User: My target is a CarD-like/TRCF RNAP-interacting domain-containing protein from Bacillota, possibly a single domain of it.

Target sequence: MGKKNEEKIIKETKYCKIINQGKVGEGEYTYSIEKIYIKELKRDEVRFCVYKATRRDDETYIPRSLDVTELELIELIKESIREKVFSEGFIEMLKQEINQV

Starting 90-residue minibinder: GLREQIEAVKEFVNAIKSMIENNPDMSPREKIFADDVIEALENIPDDPEDLRESLAELDRSPQFQSIAGQYGSPALFYAYEYLKEVAKNN

The two are predicted to dock like this:
């Protein structure tokens, strides 16, 4: 008897599915990098977004997000390094996190 | 009051839905964003302070301002300004 591979969907809207979230809380705010599936494009993208706790919902969407492909994101990171957006300390910490993958 | 606030939110939400339906040139990313705004507005409790803060975040949203400027109708802008006025007066 075969068991279906199970895709966990954190949330689904008419237009997309949220598949994975990397969340960090700060007071009433939750900052997130998310894997989303865009139904019309039939592809995954990376979303940077913010949620806020309200009386009715612990994670109400704040209308400030960026959706990019992984290829777009790596190009942004390369350009940001060239333009010195990131401190040397941040780059060293990022290398350490990547080495643990 | 609360009834007027609820109806103003509903009118604005319906205007955003119509904007999506009436603009086939909207990109998938733009549609996802607009739909997330709708959900956020529908989840606002009956607290006027939460509504005012949500509207302030929307006013500061480059993504929303861009989408509304490109695809919005007079009905959308009327509903938006009315909702802001209702929120201010509660």
């Amino acid at each position: 008897m075969g068991k279906k591979n199970e895709e966990k969907i954190i949330k689904e809207t008419k237009y997309c599915k949220i598949i994975n979230q990397g969340k960090v809380g700060e007071g009433e705010y939750t900052y997130s990098i998310e894997k989303i599936y865009i139904k019309e494009l039939k592809r995954d993208e990376v979303r940077f977004c913010v949620y806020k706790a309200t009386r009715r919902d612990d994670e109400t969407y704040i209308p400030r997000s960026l959706d990019v492909t992984e290829l777009e994101l790596i190009e942004l990171i390369k350009e940001s390094i060239r333009e010195k957006v990131f401190s040397e300390g941040f780059i060293e910490m990022l290398k350490q996190e990547i080495n643990q993958v | 009051g609360l009834r007027e606030q609820i109806e103003a939110v509903k009118e604005f939400v319906n205007a955003i839905k119509s904007m999506i339906e009436n603009n086939p040139d909207m990109s998938p990313r733009e549609k996802i964003f607009a739909d997330d705004v709708i959900e956020a507005l529908e989840n606002i409790p009956d607290d006027p302070e939460d509504l005012r803060e949500s509207l302030a975040e929307l006013d500061r949203s480059p993504q929303f301002q861009s989408i509304a400027g490109q695809y919005g109708s007079p009905a959308l802008f009327y509903a938006y300004e009315y909702l802001k006025e209702v929120a201010k007066n509660n």

Where does the binder sit?

Reply: The site centers on target Tyr61 and Pro63, with a second patch around Tyr15 and Ile38 and charged residues such as Glu40, Arg47 and Arg64. Binder helices 2 and 3 make most of the contacts. All structures and binding effects here are a prediction model's plausible guesses, not measurements. Each binder mutant is built on and compared with the reference, the best design so far.

User: Would ordering D35V, D46P and S61I together give me a better binder?

Reply: No, a far worse one is predicted. In the reference, binder Asp35 rests against target Tyr15, Asp46 grazes target Arg56, and Ser61 hydrogen-bonds to the backbone of target Pro63. Isoleucine lacks serine's hydroxyl and proline restricts a loop, but the mutant cannot be placed reliably, so the cause is unresolved.

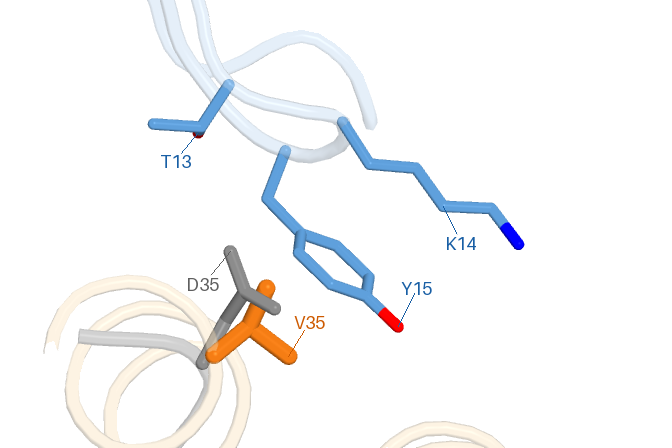
D35V near target Thr13, Lys14 and Tyr15, with the old side chain gray, the new one orange and target residues blue. These views use one predicted model apiece and draw its polar contacts as dashes; a bond that most other predictions lack is treated as absent in the text.

User: True or false: D50E with S54Q would boost affinity.

Reply: True, predicted affinity goes up, and this becomes the reference. In helix 3, Asp50 only skims target Thr54 and Arg55, whereas Glu50 settles against that threonine. Binder Ser54 has no steady partner, while Gln54 hydrogen-bonds to the backbone of target Tyr61. Longer side chains probably bridge the gap, though neither substitution is tested alone.

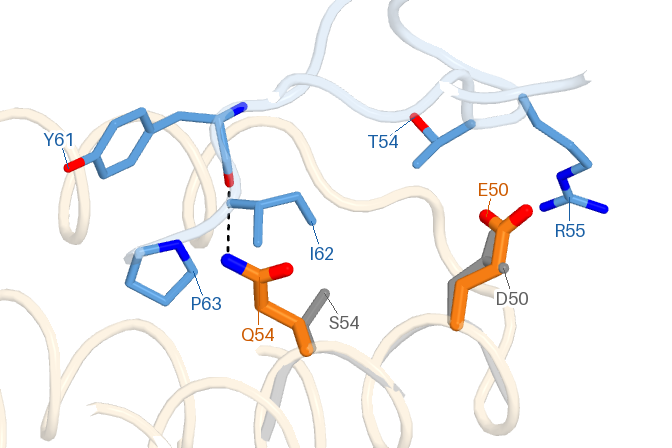
D50E and S54Q near target Thr54, Arg55 and Tyr61.

User: True or false: relative to the reference, P28A would favor binding.

Reply: False; modelled binding is about unchanged, so the reference stays. Proline and alanine at this helix 2 position both lean on target Glu40 and Leu41, suggesting either small nonpolar residue suffices.

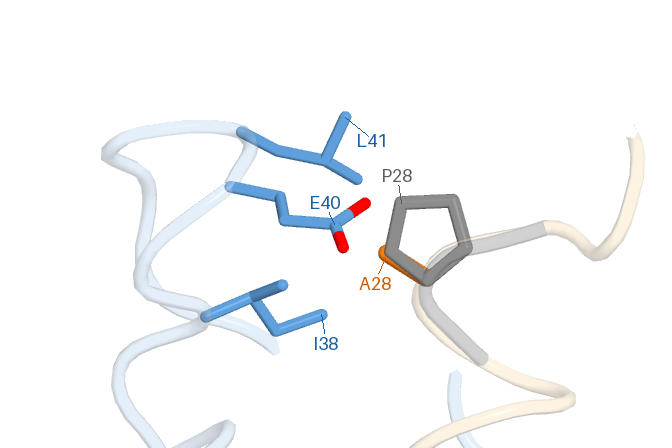
P28A beside target Ile38, Glu40 and Leu41.

User: With E50S, Q54W and E57W, is binding tightened or loosened?

Reply: Greatly loosened, by the look of the prediction, with no dependable docking. These helix 3 substitutions replace side chains that engage target Thr54, the Tyr61 backbone and, through binder Glu57's salt bridge, target Arg64. Lost polar partners or tryptophan's bulk could be responsible.

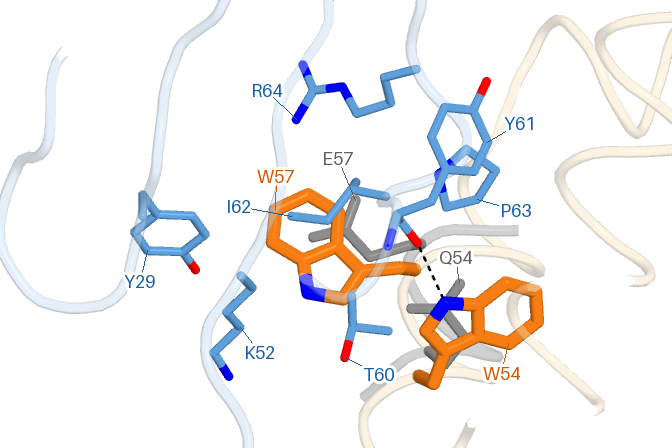
E57W and Q54W near target Tyr61, Ile62, Pro63 and Arg64.

User: Would D36Y, N43K and Q54I give me a better binder?

Reply: No, it is predicted to be much worse, and its placement is uncertain. Tyrosine cannot keep binder Asp36's salt bridge to target Arg47, and isoleucine lacks the amide of binder Gln54. Lysine adds positive charge where binder Asn43 brushes target Arg56. Any of these might contribute.

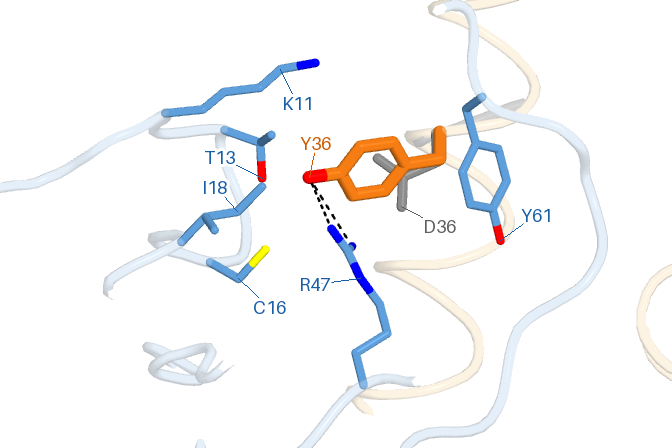
D36Y near target Lys11, Arg47 and Tyr61.

User: True or false: E57G would raise affinity.

Reply: False; computed affinity goes down. Binder Glu57 lies against target Ile62 and Pro63 and pairs with Arg64, while glycine hardly reaches Pro63. Binder Ser61 also loses contact with that proline. A new salt bridge from binder Glu50 to target Lys52 apparently cannot compensate, and glycine may also destabilize helix 3.

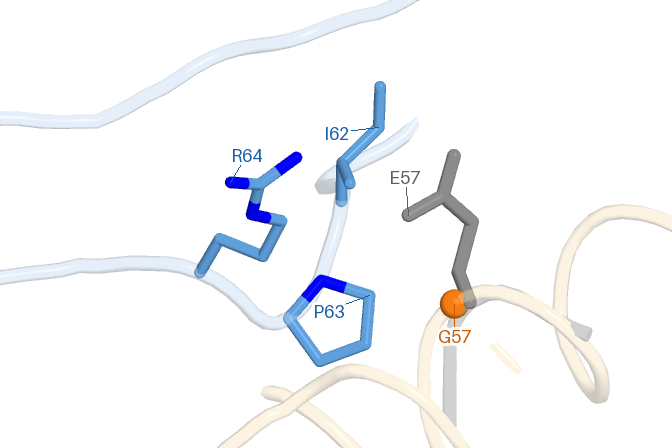
E57G beside target Ile62, Pro63 and Arg64.

User: True or false: K31I would favor binding.

Reply: False; it is expected to disfavor binding strongly. Lys31, in binder helix 2, lies along target Tyr15 and forms a salt bridge with Glu40. With isoleucine, no trustworthy binding arrangement emerges, suggesting this spot needs lysine's reach and positive tip.

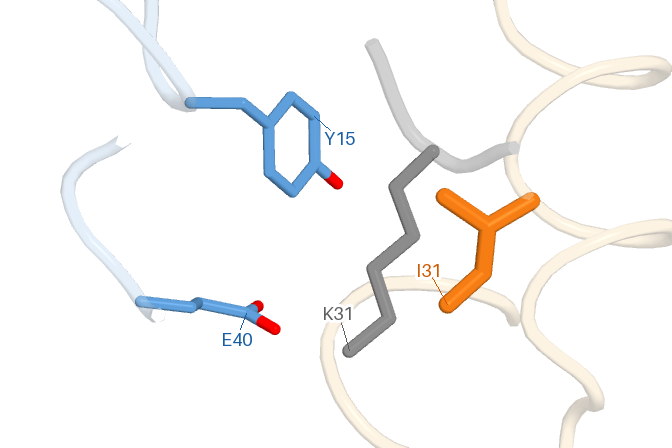
K31I laid onto the earlier design's pose, beside target Tyr15 and Glu40.

User: Does D36N tighten or loosen binding?

Reply: It tightens predicted binding greatly, making this the reference. Asn36, in helix 2, stays against target Tyr61 but gives up the salt bridge to Arg47, and binder Ile32 loses contact with target Tyr15. These losses don't explain the gain. Perhaps a compact, neutral amide is less costly to shield from water than a carboxylate.

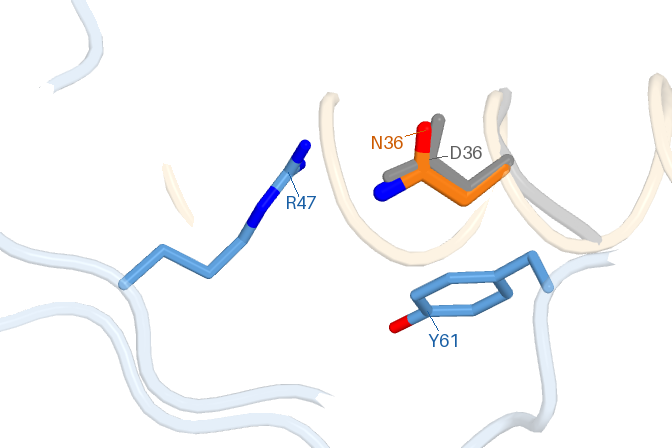
D36N beside target Arg47 and Tyr61.

User: Would ordering I6K with Q63R improve my binder?

Reply: No, the prediction is worse. Binder position 6, in helix 1, has no steady target contact either way, and position 63, in helix 4, still only grazes target Ser65. Elsewhere, binder Asp46 and Asp47 lose salt bridges to target Arg56 and Arg55. Replacing hydrophobic isoleucine with a charge may disturb the binder's fold.

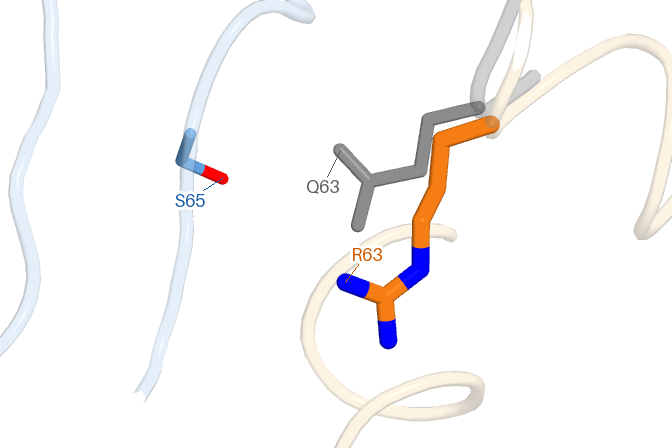
Q63R near target Ser65.

User: True or false: P74G would boost affinity.

Reply: False; predicted affinity falls. Neither residue at this helix 5 position steadily engages the target, so contacts offer no explanation. Exchanging rigid proline for flexible glycine may loosen the binder's own structure.

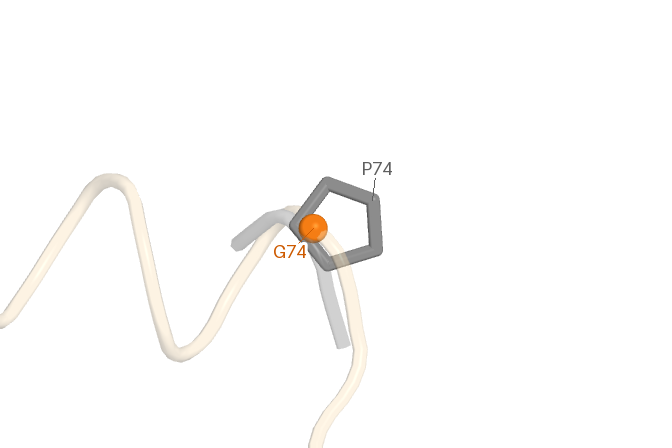
P74G, with no target residue close enough to draw.

User: True or false: N14D would favor binding.

Reply: False; binding is essentially unaffected in the model. This helix 1 position has no lasting target contact before or after, so the added charge seems to matter little.

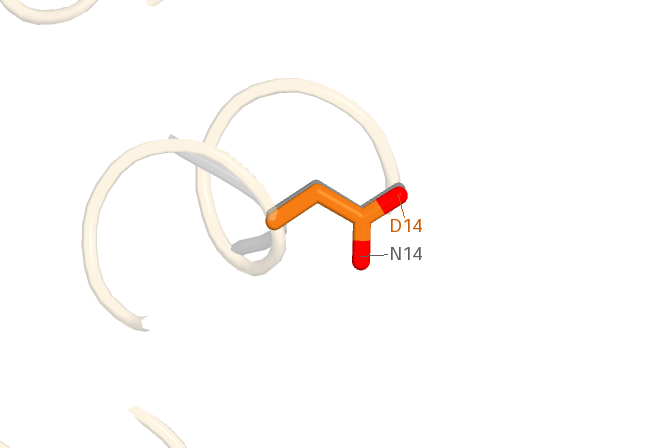
N14D, with no target residue within drawing range.

User: With V37I and F77Q, is binding tightened or loosened?

Reply: Seemingly neither, as modelled, so neither is kept. In helix 2, Val37 skims target Tyr61 and Pro63, while the larger Ile37 nestles against Pro63. Binder position 77, in helix 5, stays off the interface. The substitutions could each be neutral, or could cancel.

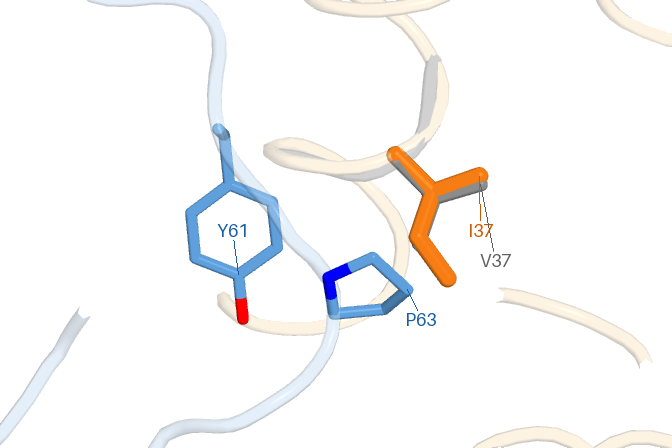
V37I beside target Tyr61 and Pro63.

User: Would P28A, V37I and P45A give me a better binder?

Reply: Yes, a better one is predicted, and all three enter the reference. Binder Ala28 keeps its contacts with target Glu40 and Leu41, Ile37 again meets target Pro63, and loop residue Ala45 gives up proline's contact with target Arg56. Binder Glu50 trades a hydrogen bond to target Arg55's backbone for a salt bridge with Lys52, while binder Ser61 leaves target Pro63. Fuller packing or a relaxed loop might help, but no single substitution can take the credit.

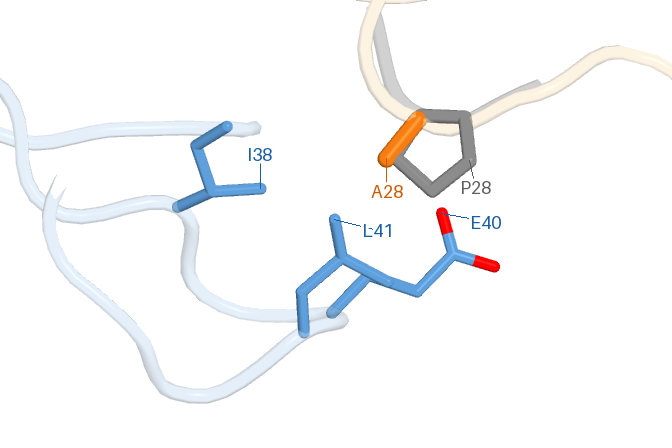
P28A near target Ile38, Glu40 and Leu41.

User: True or false: Q63R with Y71F would raise affinity.

Reply: False; computed affinity stays level, and the reference stands. In binder helix 4, Arg63 gains a hydrogen bond to target Ser65's backbone, while position 71 remains without a steady partner. Binder Ile20 also meets target Tyr15, so added contacts need not improve a prediction.

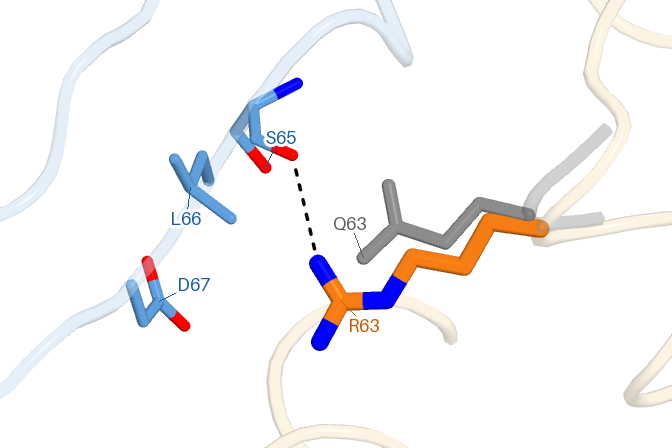
Q63R beside target Ser65, Leu66 and Asp67.

User: True or false: R29K, N36I and Q63Y would favor binding.

Reply: False; they strongly disfavor predicted binding. Arg29, in helix 2, bridges target Glu45 and Glu72, but lysine loses Glu72, perhaps for lack of arginine's broad charged group. Binder Ile36 touches target Pro63 as well as Tyr61, while binder Tyr63 loses glutamine's faint contact with target Ser65. Binder Ile32 and Phe33 also part from target Cys16 and Tyr61, respectively, despite gains elsewhere. The substitutions' effects cannot be separated.

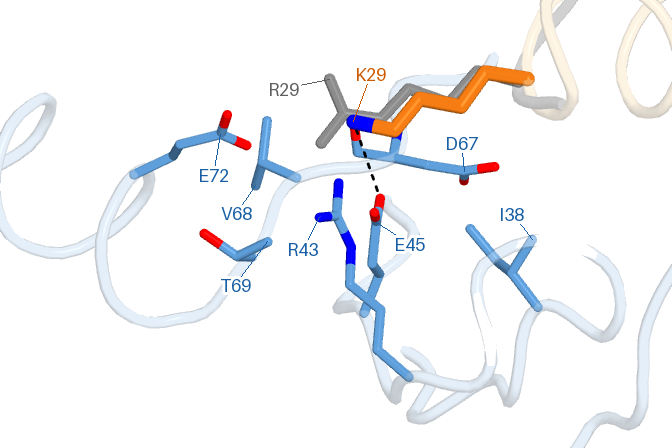
R29K near target Arg43, Glu45, Asp67 and Glu72.

User: Do K31V, E53Y and E57A tighten or loosen binding?

Reply: They loosen it sharply, going by the prediction. The original residues form salt bridges with target Glu40, Lys52 and Arg64, respectively, and none of their uncharged replacements holds a steady contact. Losing charge pairs on both helices probably explains the drop.

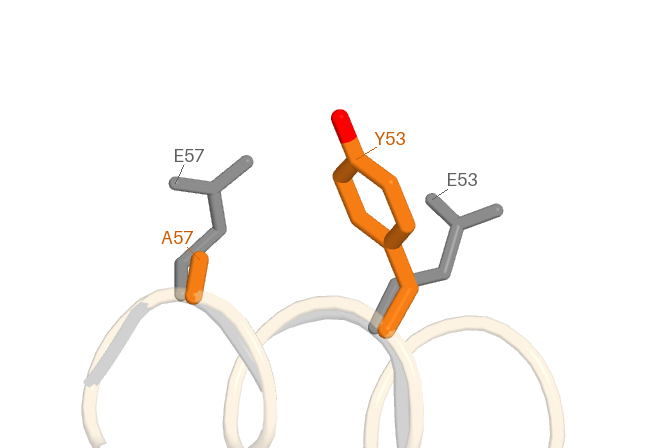
E57A and E53Y, with the old binder laid onto the new pose and no target residue close enough to draw.

User: Which design is best overall?

Reply: The one carrying P28A, D36N, V37I, P45A, D50E and S54Q, which is predicted to bind far better than the start, with a confidently modelled interface.

Its sequence: GLREQIEAVKEFVNAIKSMIENNPDMSAREKIFADNIIEALENIADDPEELREQLAELDRSPQFQSIAGQYGSPALFYAYEYLKEVAKNN

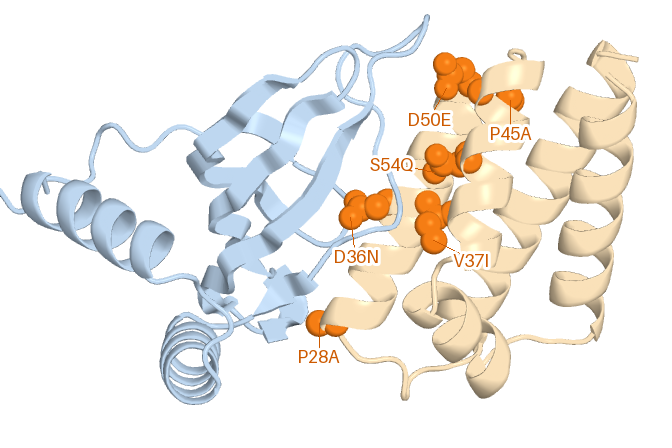
The final complex, with the target pale blue, the binder pale orange and side chains that differ from the start as orange spheres.

User: What does this target want from a binder?

Reply: The predictions favor nonpolar cover for target Tyr61 and Pro63, supplied by binder Phe33, Ile37, Ala40 and Leu58, with binder Ile32 against target Cys16 and Ile38. At binder position 36 they prefer neutral asparagine to aspartate, the clearest isolated gain. They also favor the longer polar pair Glu50 and Gln54, and accept proline or alanine at 28.

Around that center, they favor complementary charges: binder Arg29 with target Glu45 and Glu72, binder Lys31 with target Glu40, and binder Glu53 and Glu57 with target Lys52 and Arg64. Of these, only Lys31 and Glu57 are supported by single substitutions.

The predictions argue against removing those charges, against glycine at binder positions 57 or 74 and, less certainly, against bulky hydrophobic residues at 36 or 54.